The target was the copper chaperone CopZ from Staphylococcus aureus: MSQEILNVEGMSCGHCKSAVESALNNIDGVTSADVNLENGQVSVQYDDSKVAVSQMKDAIEDQGYDVV

The starting antibody Fv, with heavy (H:) and light (L:) chains each numbered sequentially, was: VH: QVQLVESGGGVVRPGRSLRLSCAASGFTLSDYDMNWVRQAPGKGLEWVAYISDDGSTTYYRDSVKGRFTISRDDSKNTLYLQMNSLRTEDTAVYYCARFVYSYDTERGQLLSEAVWGLGTTVTVSS VL: DIVMTQSPLSLSVTPGEPASISCRSSQSLLLPNGLNNVDWYLQKPGHSPQLLIYLASRRLSGVPDRFSGSGSGTEYTLKISRVEAEDVGVYYCMQEYLYRYTFGQGTKLEIK

This is the structural model for those sequences.
């Protein structure tokens, strides 16, 4: 199992957190996703044989937030 | 049915402490972020404190920070508000609440419904 | 803190007539995804608050379609197309920013 920490701009609310966490948890191979609204970080636990970091970034950006 | 019931309110003098409890039934408290909201007599709603579902993150309105502590005991399905150094301006009905916060922007789905308790009254007077 | 300012603070309406309540925020509540993070609550006399509208315009399941929400940025409106006796109470707008919440002052709706 691997961990990735993504820096994401624009998440300011619980709706933002829930949307991003839901989008990531729907990816096959992601086991958990945790958003910290204070520092804009998203911690993702995942199976790197099933999912690439680019898929995580795409999922977050599809929710309207910029990954930096 | 989904329900929140507050208890622990009362009449106390300034400087004293109270602990409020909020018992959840019909849902698992550890699945949700939770809040306390208060309403002074004849006044509007005022948010007090937030706690995340895993208990790792808490936030407070500035006027209560350092005096109030929100906590949860998920084995008892209960939310708490420890109120120290109470002031007359803390006089209010206190509600515990589960806000609507889970939302999939693409599908527009609501992941949780809002639930509010019935409130418990805290009176701080000399 | 973000200040939410409601107008009017009191409203007296003949049954069957429309009502409109506005809420202004001290900063934009428009999210980067295009949604506006404003909720509307009704507190009926003797009851806890109940949610009507979330994300500015989305009506909660079971809320009558005579209720509608609109607005963007710093200006938000709740409209009731035809007021009924059951609509009496105090209406609040609410916002959330980084898990800090603020409510408007409330608008008391009465039937005249």
């Amino acid at each position: 199992m691997s961990q990735e920490i993504l820096n994401v701009e624009g998440m300011s609310c619980g709706h933002c957190k829930s949307a991003v966490e839901s989008a990531l948890n729907n990816i096959d191979g992601v086991t958990s996703a945790d958003v910290n609204l204070e520092n804009g970080q998203v911690s993702v636990q995942y199976d790197d044989s099933k999912v690439a970091v680019s898929q995580m970034k795409d999922a977050i950006e599809d929710q309207g937030y910029d990954v930096v | 049915q989904v329900q929140l019931v507050e208890s622990g309110g009362g009449v106390v003098r300034p400087g004293r402490s109270l602990r409020l409890s909020c018992a959840a039934s019909g849902f698992t408290l550890s699945d949700y972020d939770m809040n306390w909201v208060r309403q002074a007599p004849g006044k509007g709603l005022e948010w007090v404190a937030y706690i995340s579902d895993d208990g790792s993150t808490t936030y407070y309105r500035d006027s209560v920070k350092g005096r109030f502590t929100i906590s949860r005991d998920d084995s008892k399905n209960t939310l708490y508000l420890q109120m120290n150094s109470l002031r007359t301006e803390d006089t209010a009905v206190y509600y515990c609440a589960r806000f609507v916060y889970s939302y999939d922007t693409e599908r527009g789905q609501l992941l949780s419904e809002a639930v509010w308790g019935l409130g418990t009254t805290v009176t701080v007077s000399s | 803190d973000i200040v939410m300012t409601q107008s009017p603070l009191s409203l007296s309406v003949t049954p069957g007539e429309p009502a409109s309540i506005s809420c202004r925020s001290s900063q934009s509540l428009l999210l980067p995804n295009g949604l506006n993070n404003v909720d509307w609550y009704l507190q009926k006399p003797g009851h806890s608050p109940q949610l009507l509208i979330y994300l500015a315009s989305r009506r909660l399941s079971g809320v009558p379609d005579r209720f509608s929400g609109s607005g963007s940025g710093t200006e938000y409106t709740l409209k009731i197309s035809r007021v009924e006796a059951e609509d009496v109470g105090v209406y609040y707008c609410m916002q959330e920013y980084l898990y800090r919440y603020t409510f408007g002052q409330g608008t008391k709706l009465e039937i005249k």

All structures and binding outcomes here are computational predictions, and none was measured.

The first candidate combined H:Y101H/L:L31I/L:E96M/L:L98S. In CDR-H3, H:Y101 had touched target G14 and S18, while L:L31 in CDR-L1 lay against target C13 and C16. In CDR-L3, L:E96 and L:L98 had hydrogen-bonded to the target backbone at G14 and S12, respectively. Predicted binding was reduced relative to the starting design. The complex could not be modelled reliably, so no single substitution could be blamed.

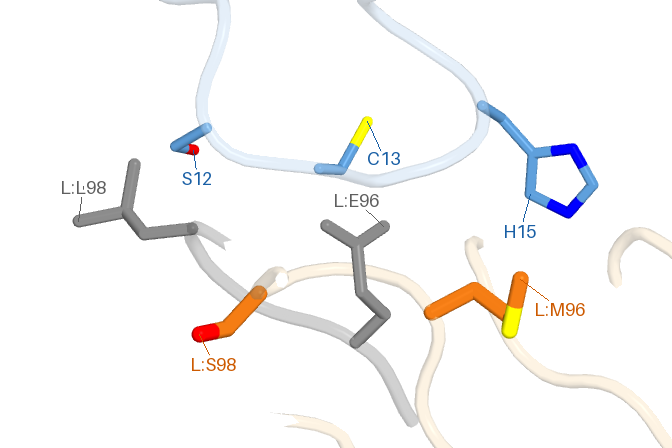
L:E96M/L:L98S near target S12, C13 and H15, with the old binder overlaid on the new pose (old side chains gray, new ones orange, target residues blue). Dashes in these pictures mark polar contacts in a single prediction; only those that persist from model to model count as bonds in the text.

Next came H:E106S/L:Y97H. H:E106 in CDR-H3 had no stable target contact, and L:Y97 in CDR-L3 rested on target S12. Predicted binding was essentially unchanged, and the starting design remained the current lead. The new serine found no partner and the histidine only grazed S12. Elsewhere, H:D53 gained a salt bridge to target K17 but approached the acidic target residues E21 and D34, so attraction and repulsion may have cancelled.

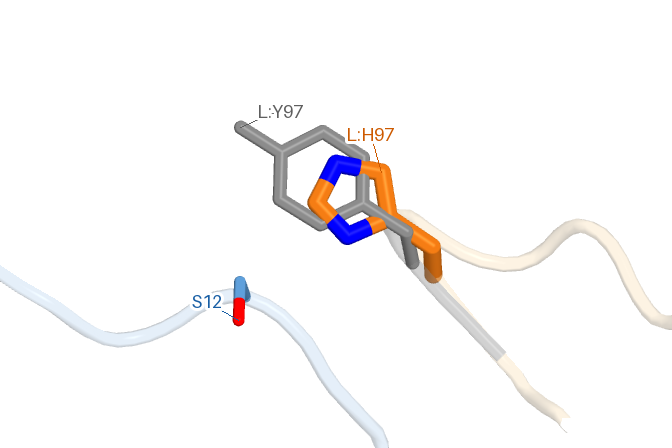
L:Y97H beside target S12.

H:Y101S/L:N33Y removed the heavy-chain ring lying on target G14 and enlarged a CDR-L1 residue that had hydrogen-bonded to target Y65. The modelled interface improved, and this candidate became the current lead. L:Y33 reached the backbone of target D62 with a hydrogen bond and leaned on Q63. H:S101 made only slight contacts, but H:S102 now hydrogen-bonded to target H15 and H:Y103 met target S22. Either the longer reach of tyrosine or the resettled CDR-H3 could have explained the gain.

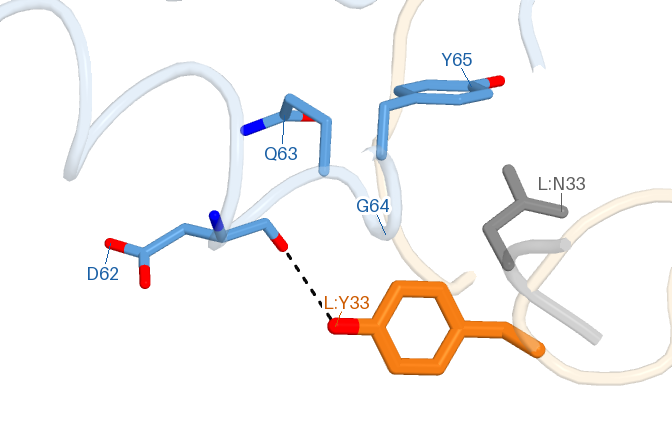
L:N33Y with target D62, Q63, G64 and Y65.

In H:Y50D/H:Y59H/H:S102Y/L:N37F, two CDR-H2 tyrosines were replaced: H:Y50 had brushed target K17, and H:Y59 had hydrogen-bonded to target E38. H:S102 had bonded to target H15, and L:N37 in CDR-L1 had sat against target C13. The modelled interface deteriorated sharply, leaving no trustworthy pose. Aromatic rings in place of two small polar residues may have caused crowding, though the CDR-H2 changes could also have contributed.

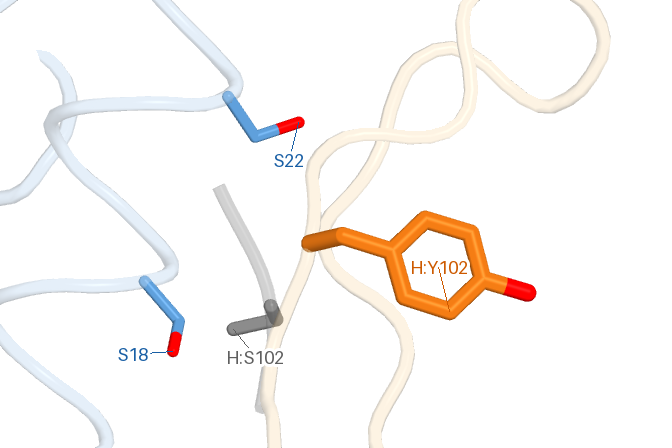
H:S102Y near target S18 and S22, with the old binder overlaid on the new pose.

The candidate L:Y33N/L:Y97H/L:L98M/L:Y99G reverted the tyrosine touching target D62 and Q63 and rewrote the CDR-L3 stretch that covered target S12 and L37. It was predicted to destabilize the complex. Its new contacts were uncertain, but glycine removed a ring from beside target L37 and may have loosened the neighboring backbone that bonded to S12.

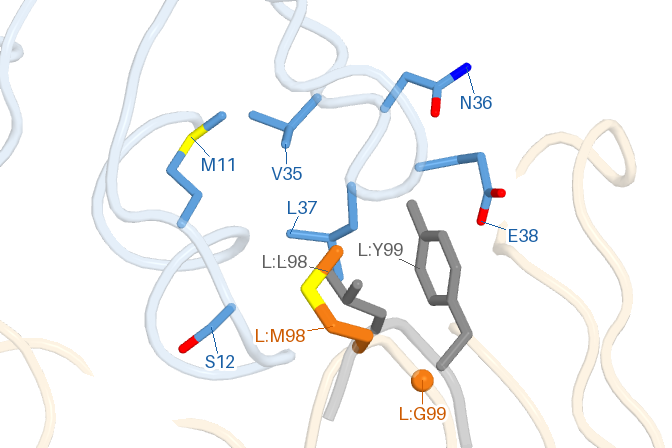
L:L98M/L:Y99G among target M11, S12, L37 and E38.

H:S101Y/L:P32S restored tyrosine where serine had skimmed target H15 and S18, and replaced a CDR-L1 proline nestled against target G64 and Y65. Predicted binding was reduced, and no dependable pose emerged. Proline both stiffens a loop and offers a nonpolar surface, so its loss was a plausible cause, although it was not tested alone.

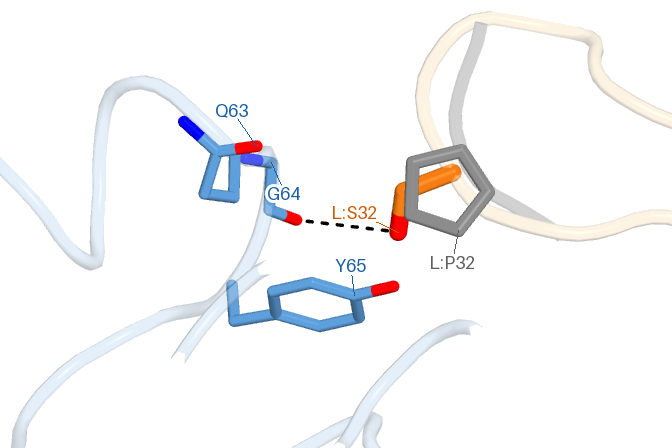
L:P32S beside target Q63, G64 and Y65.

H:L111Y/L:N37M enlarged a CDR-H3 residue at the fringe of target S18 and lengthened the one adjoining target C13. Predicted binding was greatly reduced. With no reliable structure to inspect, a lack of room at either site was only a possible explanation.

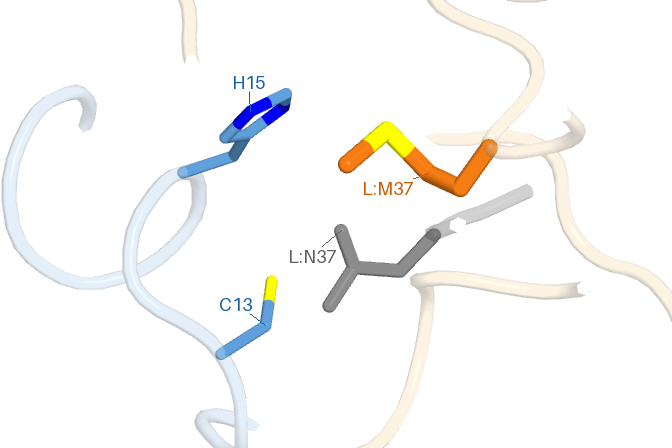
L:N37M near target C13 and H15.

The substitutions H:Y103S/L:P32L/L:N37S/L:L98N spanned three loops. H:Y103 had contacted target S22, L:P32 target G64 and Y65, L:N37 target C13, and L:L98 target S12 and L37. The modelled interface deteriorated severely, and the binder could not be placed with confidence. Exchanging tyrosine and leucine for more polar residues probably sacrificed packing, but the CDR-L1 changes could have mattered as much.

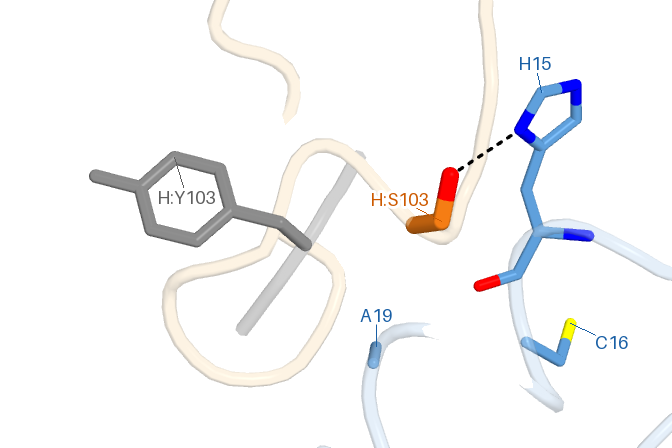
H:Y103S near target H15, C16 and A19, with the old binder overlaid on the new pose.

H:S102T/L:Y99I put beta-branched residues in place of the serine bonded to target H15 and the tyrosine that both covered target L37 and bonded to its backbone. The pair was predicted to destabilize the complex, with the new contacts unresolved. Isoleucine cannot make a side-chain hydrogen bond, and threonine's extra methyl group may have restricted CDR-H3.

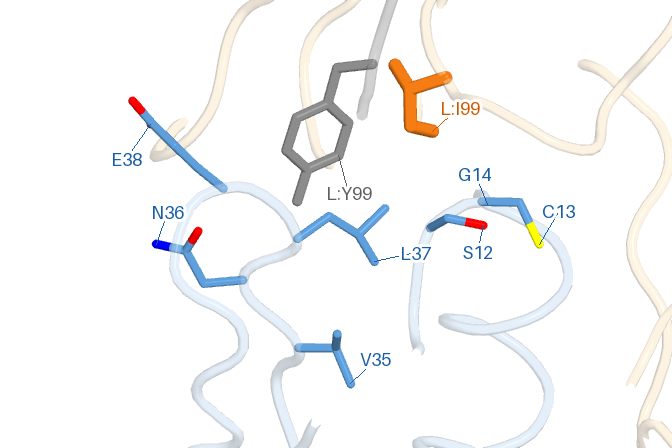
L:Y99I among target S12 to G14 and V35 to E38.

H:L111I/L:Y33N reshaped the leucine lightly touching target S18 and withdrew the tyrosine from target D62 and Q63. Predicted binding stayed about the same, so the current lead was kept. H:I111 settled against S18, and L:N33 recovered its hydrogen bond to target Y65. L:L31 and L:P32 also regained target C16 and G10, which suggested that CDR-L1 had a workable arrangement with either asparagine or tyrosine.

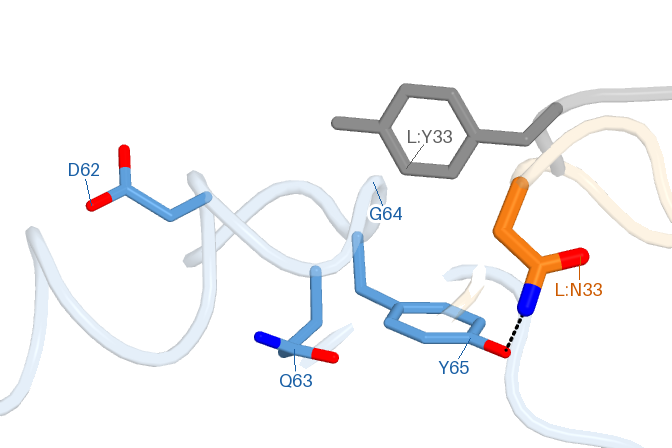
L:Y33N with target D62, Q63, G64 and Y65.

H:D53Q/H:S101N/L:N37Y/L:Y99I altered two marginal contacts, those of H:D53 in CDR-H2 with target K17 and of H:S101 with target H15 and S18. It also replaced the light-chain residues lying against target C13 and L37. Predicted binding was strongly reduced, and no credible pose was found. Phenylalanine, methionine, serine and tyrosine at L:N37 had now all accompanied large losses, hinting that asparagine's particular size and polarity mattered, though other substitutions were always present.

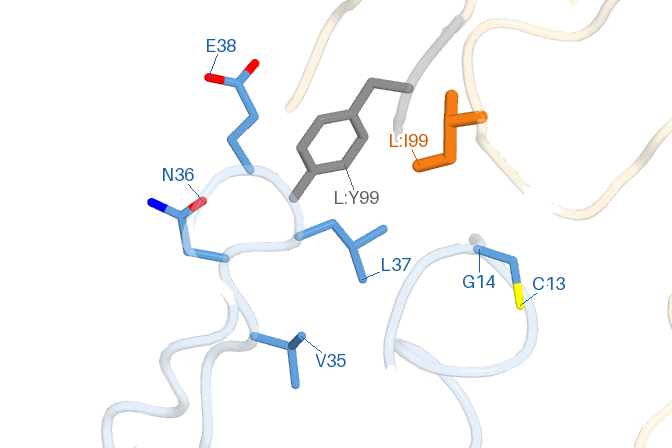
L:Y99I near target C13, G14, L37 and E38.

In H:Y59N/H:V100T/H:S102V/L:L31S, the outgoing H:Y59 had bonded to target E38, H:V100 had grazed target H15, H:S102 had bonded to that histidine, and L:L31 had covered target C13. The modelled interface deteriorated greatly. No pose was firm enough to show why, but asparagine may have been too short to reach E38, and serine offered the cysteine little nonpolar surface.

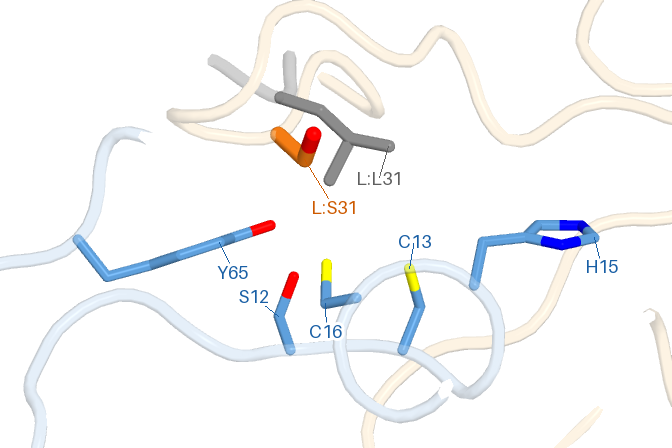
L:L31S among target S12, C13, H15, C16 and Y65.

H:S101Y/H:L111I changed two CDR-H3 residues with only glancing contacts, the first with target H15 and S18 and the second with S18. Predicted binding was improved, making this the current lead. H:Y101 lay against H15 and formed a backbone hydrogen bond with S18. H:I111 had no lasting contact, yet its neighbor H:L110 now covered target H15, S18 and A19. This packing on the helix apparently outweighed the loss of the H:S102 hydrogen bonds and of a salt bridge from H:D33 to target K17. The result also cast more suspicion on L:P32S, the earlier companion of H:S101Y.

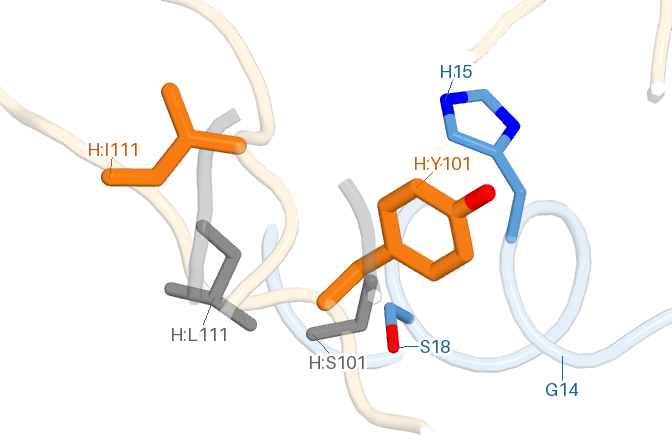
H:S101Y/H:L111I with target G14, H15 and S18.

H:S102G/L:Y33N/L:V38L/L:L60I followed. Only L:Y33 had been in steady contact with the target, at D62 and Q63; H:S102, L:V38 in CDR-L1 and L:L60 in CDR-L2 had not. The candidate was predicted to stabilize the complex substantially and became the current lead. H:G102 made a backbone hydrogen bond with target S18, and L:N33 rested on target Y65, while the other two still had no steady partner. H:Y101 added target G14, H:S112 bonded to target H15 and L:L31 regained target C16, although L:N37 left target C13. Glycine's backbone freedom may have let CDR-H3 fit the helix better, but indirect light-chain effects could not be excluded.

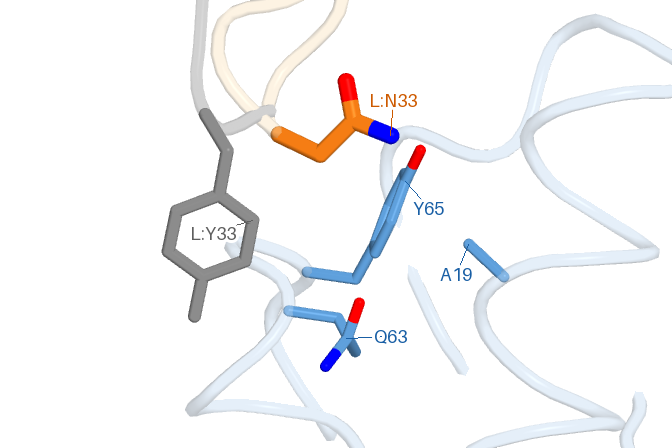
L:Y33N near target A19, Q63 and Y65, with the old binder overlaid on the new pose.

H:L110G/L:Y97H removed the side chain spanning target H15, S18 and A19 and exchanged the ring on target S12. Predicted binding was sharply reduced. H:G110 made no stable contact, L:H97 only brushed S12, and both H:Y101 and H:S112 lost hold of H15. Because L:Y97H had been tolerated in an earlier candidate, the missing leucine was the likelier cause.

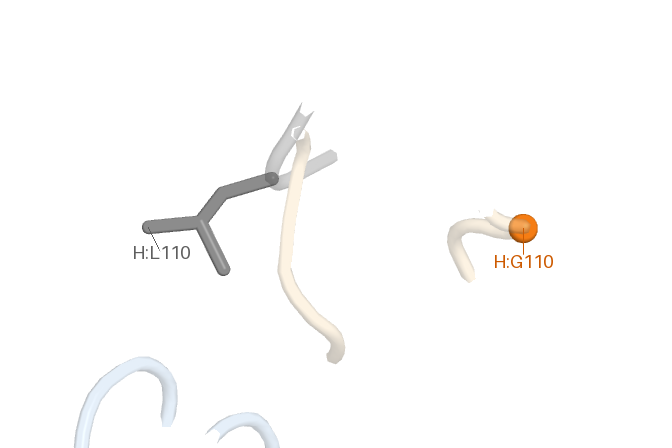
H:L110G with the old binder overlaid on the new pose and no target residue close enough to be drawn.

H:Y101H/H:Y103Q replaced two CDR-H3 tyrosines, one lying over target G14 and H15 and the other against target S22. The modelled interface deteriorated markedly. Histidine kept only G14, glutamine scarcely reached target S18 and S22, and H:L110 slipped off target S18 and A19. The large rings probably supported the loop's fit along the helix in this lead, although their separate roles were not resolved.

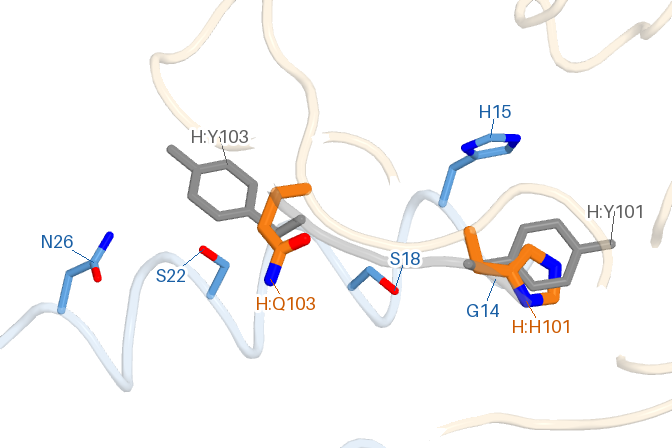
H:Y101H/H:Y103Q along target G14, H15, S18, S22 and N26.

H:G102T/L:I60A added a side chain to the glycine bonded to target S18 and trimmed a CDR-L2 residue with no steady target contact. It was predicted to destabilize the complex considerably. H:T102 only skimmed S18, and L:A60 remained out of contact. The flanking tyrosines gained backbone bonds to S18, but H:L110 lost that residue and H:Y59 lost its bond to target E38. Threonine may have distorted the loop, consistent with the earlier losses involving threonine, valine and tyrosine there, though L:I60A could have contributed.

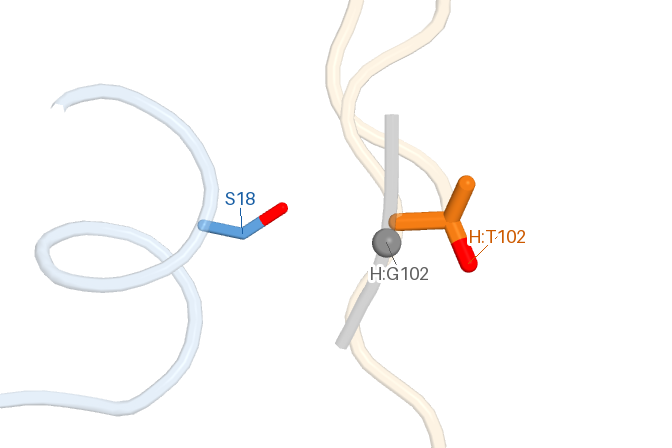
H:G102T beside target S18.

The best design overall differed from the start by H:S102G/H:L111I/L:V38L/L:L60I, since H:Y101 and L:N33 had both been restored. Its predicted binding was greatly improved over the start, and its interface was modelled with moderate confidence. Its sequence was: VH: QVQLVESGGGVVRPGRSLRLSCAASGFTLSDYDMNWVRQAPGKGLEWVAYISDDGSTTYYRDSVKGRFTISRDDSKNTLYLQMNSLRTEDTAVYYCARFVYGYDTERGQLISEAVWGLGTTVTVSS VL: DIVMTQSPLSLSVTPGEPASISCRSSQSLLLPNGLNNLDWYLQKPGHSPQLLIYLASRRISGVPDRFSGSGSGTEYTLKISRVEAEDVGVYYCMQEYLYRYTFGQGTKLEIK

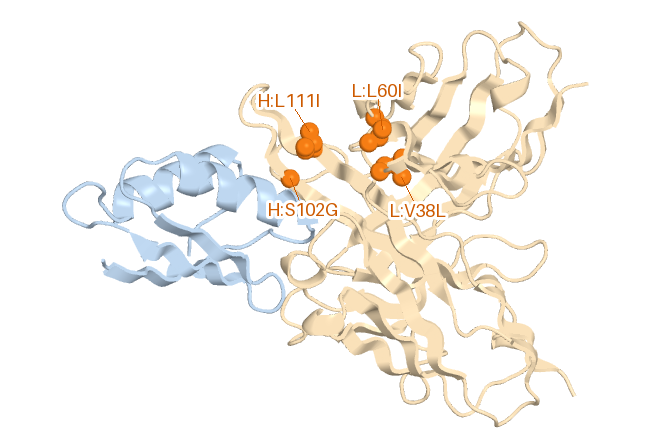
The whole final complex, with the target pale blue, the binder pale orange and side chains that differ from the start as orange spheres.

Along the target helix from G14 to S22, the predictions favored large packing side chains around a flexible backbone position: tyrosines at H:101 and H:103, leucine at H:110 and glycine at H:102, with H:S112 hydrogen-bonding to target H15. Around the target's cysteines they favored a nonpolar L:L31 on C13 and C16, with L:E96 bonding to the backbone of G14. L:P32 covered target G10 and Y65, while L:33 accommodated asparagine or tyrosine. Bulky residues from L:Y97 to L:Y99 covered target S12 and L37, and H:Y59 supplied a ring and a hydrogen bond for target E38.

The predictions disfavored branched or bulky residues at H:102, replacement of L:P32 or L:N37, and stripping side chains from H:L110 or the CDR-L3 patch. Because every candidate carried several substitutions, each of these single-position preferences remained an inference.